The target is an alpha/beta hydrolase from Paenibacillus.

Target sequence: MILLHGSVSNSFAWYGDVASLSRTHNVYAIDIIGEAGLSAASRPSYESGAYALWLNETIHALGLSSCSIVAMSLGGWMALSFATTYPEKVDKLVLLCPEGLAHEKASFLWKAIFFSLLGKWGQLQILKLVGAGHISSSSLSGLEVDLTFASLIFKNFKPRTAKMPLFSNQSLSQLTMPILMLFGDSDQLIPASKSMNRLKQIVKHAKIELLPDTGHLIVNQTDRILQFLNLQGS

Starting nanobody, numbered sequentially along the chain: QVQLVESGGGLVQAGDSLRLSCAASGRTDSLYLMGWFRQAPGKERERVASIYPDDDTTDYADSVKGRFTISRDNAKRTLYLQMNTLKPEDTAVYYCAAYLRSPRLYWGQGTQVTVSS

Here is the predicted structure of the unmutated complex.
């Protein structure tokens, strides 16, 4: 099983999930190429297919002929790029609020653009928007930990500035593997309704679930993911 | 560089319609997101409508849904805002904005819309 993280993150984002997932699967939490220590100019174009090739080479180097993939947000785009290119190499696919099915909510993107003009303070406000889909929670110390972790990432790495292309209907039609997709009903970044409606038309076998009272940061879904991965044919 | 020039503002009565235009010139091949914003006297600038040029996906502020329509003409490199059933609270300076993949944010100079009761 391959775990792919979201934007402005690394494989540590899966810290709370690895113990439960590893009880029944060999787990490989992978750092996405070009997210750590590289300038935006050294990152491959999303449209080049380089990320699908990179993941294929990585899976081969791990000694795997096929695998299941669990991915979130940006990692969801990477997983879709791979699964549309090498559908036979994906046993099962789990996507949490994946990018690439519909454009981001313009209201969020404009806020992120405006905050990006305000230096480090603006970058912290963007991170609060991404992680703040659960702000109704009383866990203020949890929010402070998330902001501290993200601040350390910003000090050592530059965020990605290029926008994710949308997958074509032709590409999405290549998805033959069992699929679970989770969306938050309060996600301020990903338009859940547009993404779900598009997918229902193109990938009719996909299991698609809208989570109540859930923002962009989808957490505590390990049991649901394991139930799907442990179904016959995994 | 991208230059944005708004036009079509003016004085109208409540219930009237008005169409704003935003002509884009310069290097427009990397346009990612376009939108209309407005700023009423003594208020902060607010988003009105947005469009993604590559697939024409649109989004609207709640205050204008069903009354305003954003659209564009690729051949003319022009963004439009059709404003129907105008209200006095729609009175503002309307600004065109363009965000490029490179990434750069550009603003027009604005056009005044005044809706009398």
């Amino acid at each position: 099983m391959i775990l792919l993280h979201g934007s402005v993150s690394n494989s540590f984002a899966w810290y709370g999930d690895v113990a439960s997932l590893s009880r029944t699967h060999n787990v490989y939490a992978i750092d996405i190429i070009g997210e750590a220590g590289l300038s935006a100019a050294s990152r491959p174009s999303y449209e080049s297919g380089a990320y699908a090739l990179w993941l294929n080479e990585t899976i081969h180097a791990l000694g795997l002929s096929s695998c299941s993939i669990v991915a979130m947000s940006l990692g969801g785009w990477m997983a879709l790029s791979f699964a549309t290119t090498y559908p036979e190499k994906v046993d099962k696919l789990v996507l949490l609020c994946p990018e690439g099915l519909a454009h981001e909510k313009a209201s969020f993107l404009w806020k992120a653009i405006f905050f990006s003009l305000l230096g480090k303070w603006g970058q912290l406000q963007i991170l609060k928007l991404v992680g703040a889909g659960h702000i109704s929670s009383s866990s203020l110390s949890g929010l402070e930990v998330d902001l501290t972790f993200a601040s350390l990432i910003f000090k050592n790495f530059k965020p990605r500035t290029a926008k994710m292309p949308l997958f074509s209907n032709q590409s999405l039609s290549q998805l033959t593997m069992p699929i679970l997709m989770l969306f938050g009903d309060s996600d301020q970044l990903i338009p859940a309704s547009k993404s779900m409606n598009r997918l229902k038309q193109i990938v009719k076998h996909a299991k698609i679930e809208l989570l109540p009272d859930t923002g962009h940061l989808i957490v505590n879904q390990t049991d649901r993911i394991l139930q799907f991965l442990n179904l016959q044919g995994s | 560089q991208v230059q944005l020039v708004e036009s079509g503002g003016g004085l109208v009565q409540a219930g009237d319609s008005l169409r704003l235009s935003c002509a884009a010139s310069g290097r427009t091949d990397s346009l990612y997101l376009m939108g209309w914003f407005r700023q009423a006297p003594g208020k902060e600038r607010e988003r009105v409508a947005s469009i993604y040029p590559d697939d024409d996906t649109t989004d609207y502020a709640d205050s204008v849904k069903g009354r305003f329509t954003i659209s564009r003409d690729n051949a003319k490199r022009t963004l439009y805002l059709q404003m129907n059933t105008l209200k006095p609270e729609d009175t503002a300076v309307y600004y065109c904005a363009a965000y490029l993949r490179s990434p750069r944010l550009y603003w027009g100079q604005g056009t005044q819309v005044t809706v009398s009761s």

All structures here are computed, so every effect on binding is a prediction rather than a measurement.

What does L33I, in the binder's CDR1, do?

Prediction: The modelled interface improves. Leucine rests against target L109 and W110, while isoleucine keeps both and also reaches A106. Its branching probably suits this hydrophobic helix face better. This mutant becomes the running best.

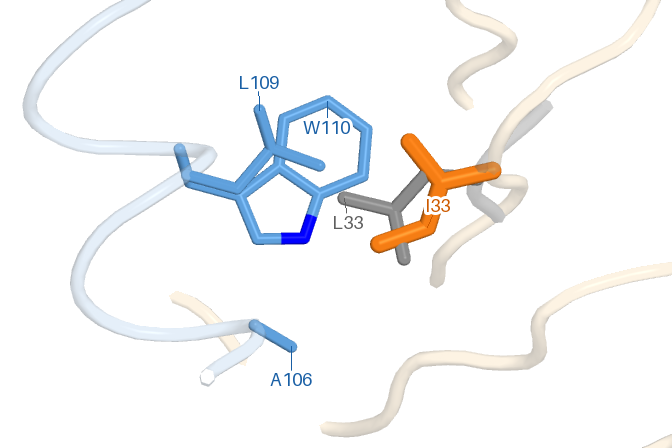
L33I beside target A106, L109 and W110, with the old side chain gray, the new one orange and target residues blue. Dashes in these pictures mark polar contacts in a single prediction; some don't hold up in repeat predictions, and the text doesn't count them.

How does G35Y, also in CDR1, fare?

Prediction: It is expected to hurt badly. Glycine only grazes target W110, and with tyrosine the binder has no reliable placement. There may be no room for a ring here.

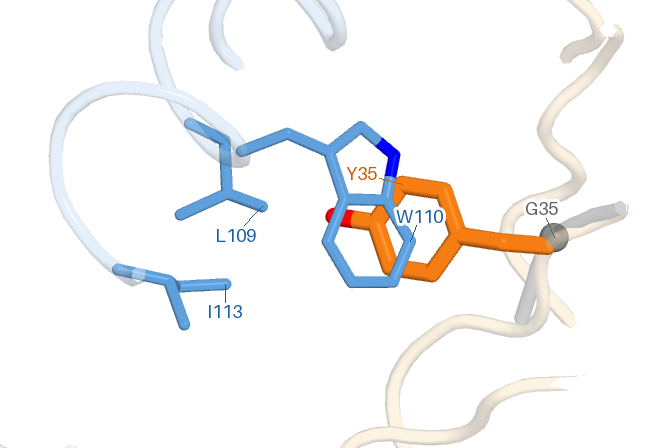
G35Y overlaid on the earlier pose, near target L109, W110 and I113.

What happens with I33S?

Prediction: The modelled interface deteriorates sharply, and no dependable pose emerges. A small, polar serine presumably cannot replace isoleucine's hydrophobic contact with target A106, L109 and W110.

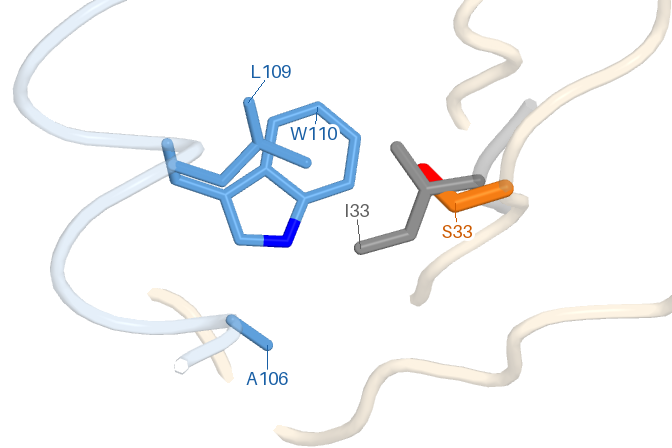
I33S overlaid on the earlier pose, with target A106, L109 and W110.

What about P103R in CDR3?

Prediction: The modelled interface is about as good as before, and the change is not kept. Proline brushes target T161, whereas arginine lies against R160 and T161 and hydrogen-bonds to the R160 backbone. Its positive charge sits near target K163, which may cancel the gain.

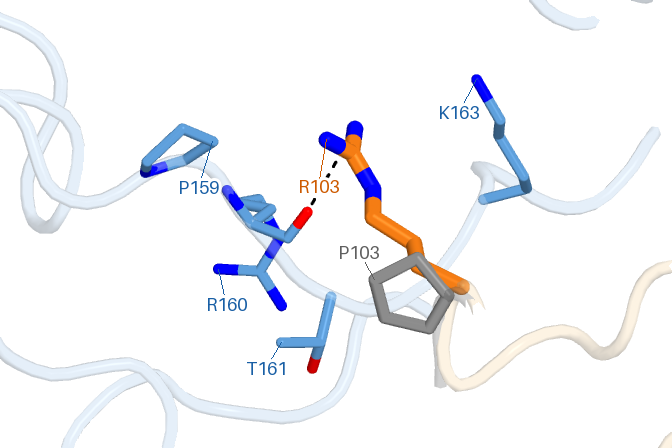
P103R beside target P159, R160, T161 and K163.

What comes of Y32R and I33L in CDR1 with L100G in CDR3?

Prediction: Together they are expected to hurt greatly, leaving the pose uncertain. Binder Y32 had touched target H103, L109 and K163 and hydrogen-bonded to E104, and I33L undoes the earlier gain. Binder L100 had no steady contact, though glycine might loosen its loop. No single change can be blamed.

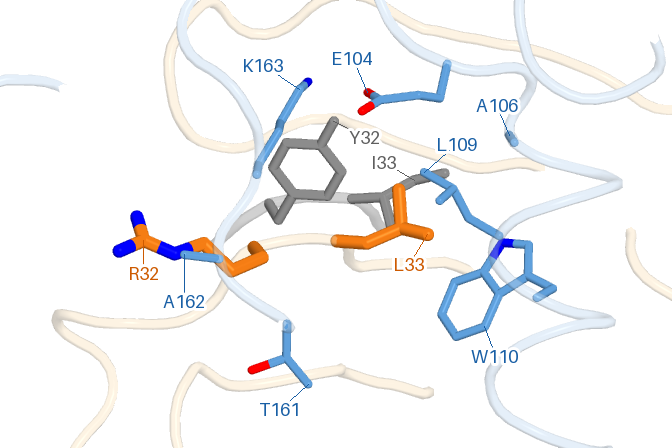
Y32R and I33L near target E104, A106, L109, W110 and K163.

How do S50Y and T57E in CDR2 combine with R101W in CDR3?

Prediction: The modelled interface deteriorates severely, with no convincing pose. Binder S50 had hydrogen-bonded to target W110, while binder T57 skimmed target H103 and K194, and binder R101 skimmed target A162 and K163. Crowding at W110 is one possible cause, but the changes are not tested separately.

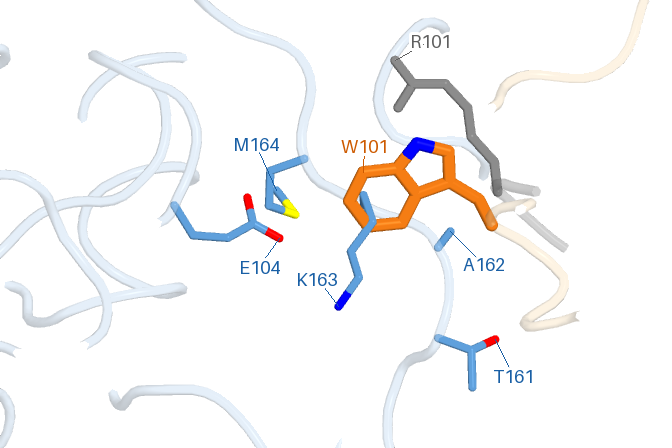
R101W overlaid on the earlier pose, near target T161, A162 and K163.

What is the effect of Y32R with R101Y and P103L?

Prediction: This set is expected to help. Binder R32 trades tyrosine's packing and hydrogen bond for a salt bridge to target E104, although it lies near the like-charged target R160. In CDR3, glancing contacts become closer packing: Y101 against target A162 and K163, and L103 against target P159 and T161. Uncharged side chains plausibly suit this positive loop. Binder D54 and T57 also settle against target K163 and H103, respectively. The credit belongs to the set, and all three changes join L33I in the running best.

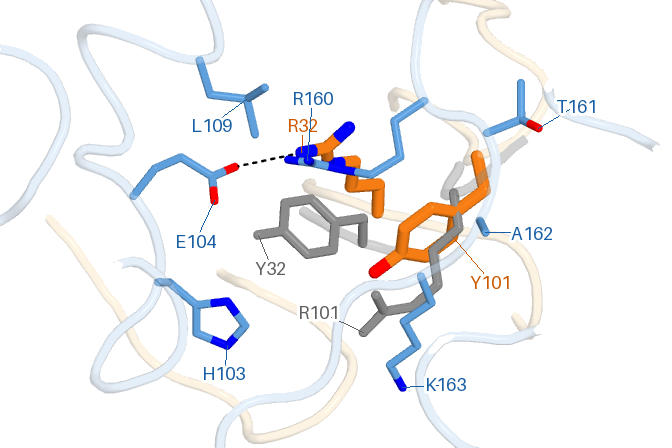
Y32R and R101Y with target E104, R160, A162 and K163.

Where does G35P lead?

Prediction: It is expected to hurt considerably. Glycine's faint contact with target W110 gives way to an unresolved pose. Since tyrosine also fares poorly, this position may need glycine's small size or backbone freedom.

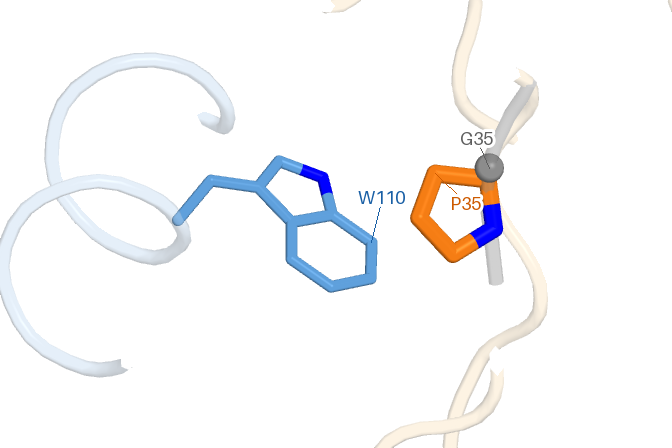
G35P overlaid on the earlier pose, beside target W110.

What does Y99I do in CDR3?

Prediction: The modelled interface holds roughly steady, and the running best keeps Y99. Like tyrosine, isoleucine meets target W110 and I113, suggesting that hydrophobic bulk is enough. Elsewhere there are gains and losses: binder L105 picks up target W110, for example, while binder Y52 loses target L109.

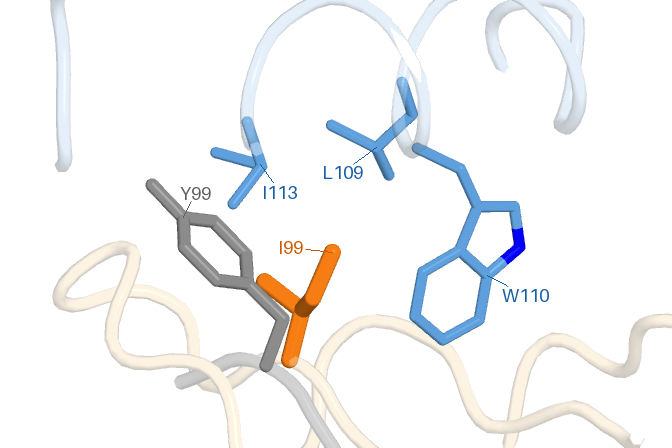
Y99I beside target L109, W110 and I113.

How does a mutant with I33L, Y101G and L105P fare?

Prediction: The modelled interface deteriorates greatly, and the binder cannot be placed reliably. The changes alter the helix contact at binder position 33, remove the ring resting on target A162 and K163, and replace the leucine against target I113 and F114. Lost packing or a distorted CDR3 could be responsible.

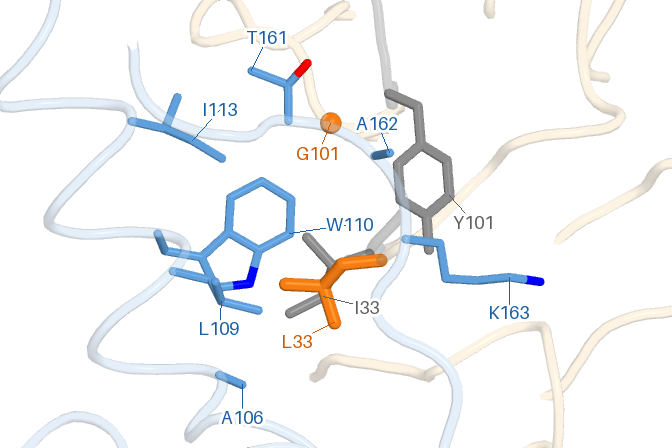
I33L and Y101G near target A106, L109, W110, A162 and K163.

And R32V in CDR1?

Prediction: It is expected to hurt a great deal. Valine touches target K163 but loses the salt bridge to E104, and binder Y99 and Y101 lose their packing with target W110 and K163. Both tyrosine and arginine give target E104 a polar partner, which seems to matter.

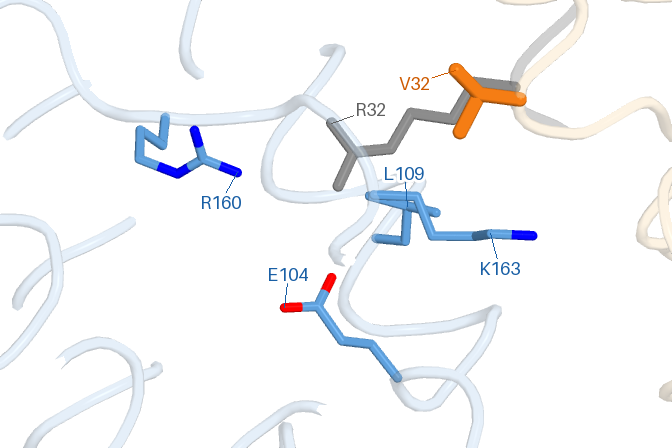
R32V with target E104, L109, R160 and K163.

What follows from T57R in CDR2?

Prediction: The modelled interface deteriorates sharply. Arginine keeps threonine's contact with target H103 and adds a hydrogen bond to it. However, binder D54 loses its own bond to H103, and binder Y52 loses both its H103 contact and its bond to the target E104 backbone. The new bond apparently displaces a more valuable network.

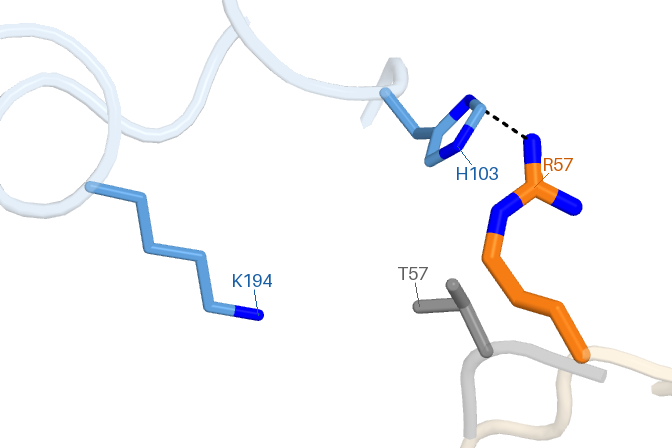
T57R beside target H103 and K194.

What happens when I33N, D55R and Y101W come together?

Prediction: They are expected to hurt severely, and no trustworthy pose remains. Polar asparagine replaces the isoleucine facing the target's hydrophobic helix, arginine replaces a CDR2 aspartate bonded to target H103, and a larger ring replaces the tyrosine on target A162 and K163. Any of these could contribute.

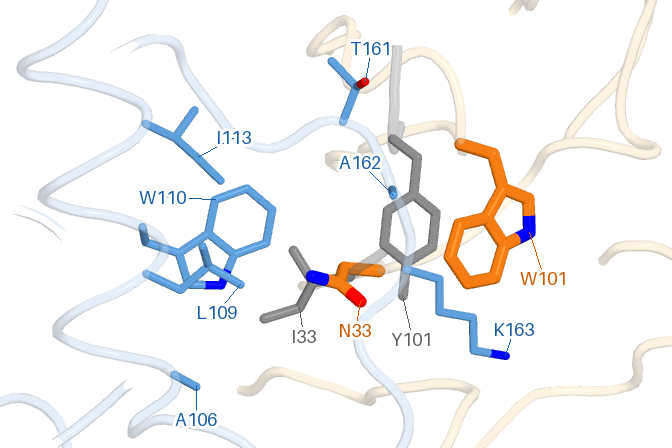
Y101W and I33N overlaid on the earlier pose, near target L109, W110, A162 and K163.

What about I33A?

Prediction: The modelled interface deteriorates heavily, with no settled pose. Alanine is nonpolar but probably too short to span target A106, L109 and W110. Taken with serine, this suggests that size matters here.

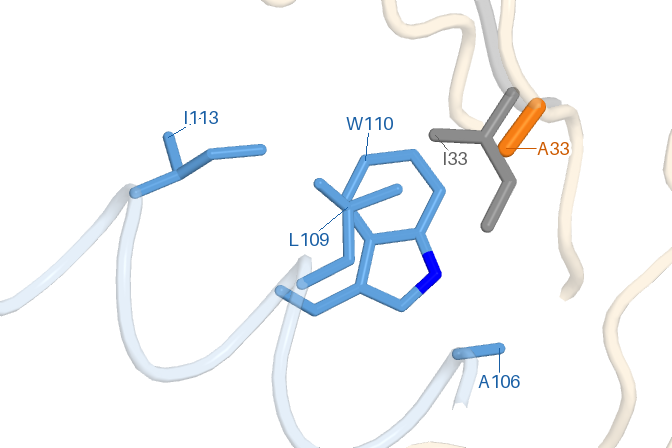
I33A beside target A106, L109, W110 and I113.

How does Y99Q fare?

Prediction: It is expected to hurt. Glutamine retains the contact with target I113 but loses W110. Tyrosine and isoleucine reach both, consistent with a preference for hydrophobic surface.

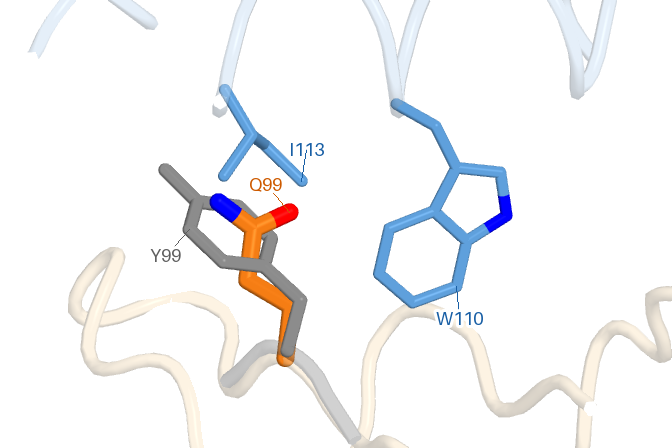
Y99Q with target W110 and I113.

What do M34L in CDR1, D59F in CDR2 and Y101S in CDR3 do together?

Prediction: The modelled interface deteriorates greatly, and the binder's placement becomes uncertain. Binder M34 had only grazed target W110, binder D59 lay against target A106, and binder Y101 against target A162 and K163. Losing the tyrosine ring may matter, but its share cannot be separated.

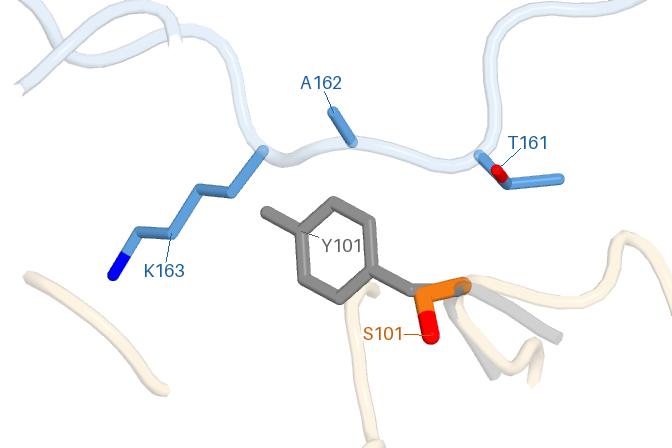
Y101S overlaid on the earlier pose, near target T161, A162 and K163.

Which design is best overall?

Prediction: The mutant carrying Y32R, L33I, R101Y and P103L. Its modelled interface improves greatly on the starting one, though confidence in that interface is only moderate.

Its sequence: QVQLVESGGGLVQAGDSLRLSCAASGRTDSLRIMGWFRQAPGKERERVASIYPDDDTTDYADSVKGRFTISRDNAKRTLYLQMNTLKPEDTAVYYCAAYLYSLRLYWGQGTQVTVSS

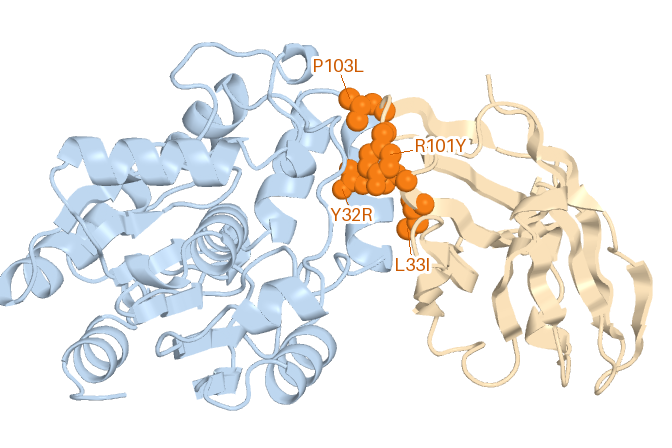
The final complex, with the target pale blue, the binder pale orange and the changed side chains as orange spheres.

What does this target want from a binder?

The predictions favor hydrophobic cover for the target helix from A106 to F114, especially W110. That means isoleucine at binder position 33 and tyrosine or isoleucine at 99, alongside binder F37, A97, L105 and W107. Target H103 and E104 appear to want polar partners: a salt bridge from binder R32 and hydrogen bonds from binder Y52, D54 and D55. The target loop from P159 to K163 is met by the bulky, uncharged binder Y101 and L103, favored as a set with R32.

On the binder, the predictions argue against small residues at 33, tyrosine or proline in place of G35, valine at 32, glutamine at 99, and an arginine at 57 that gains a hydrogen bond at its neighbors' expense.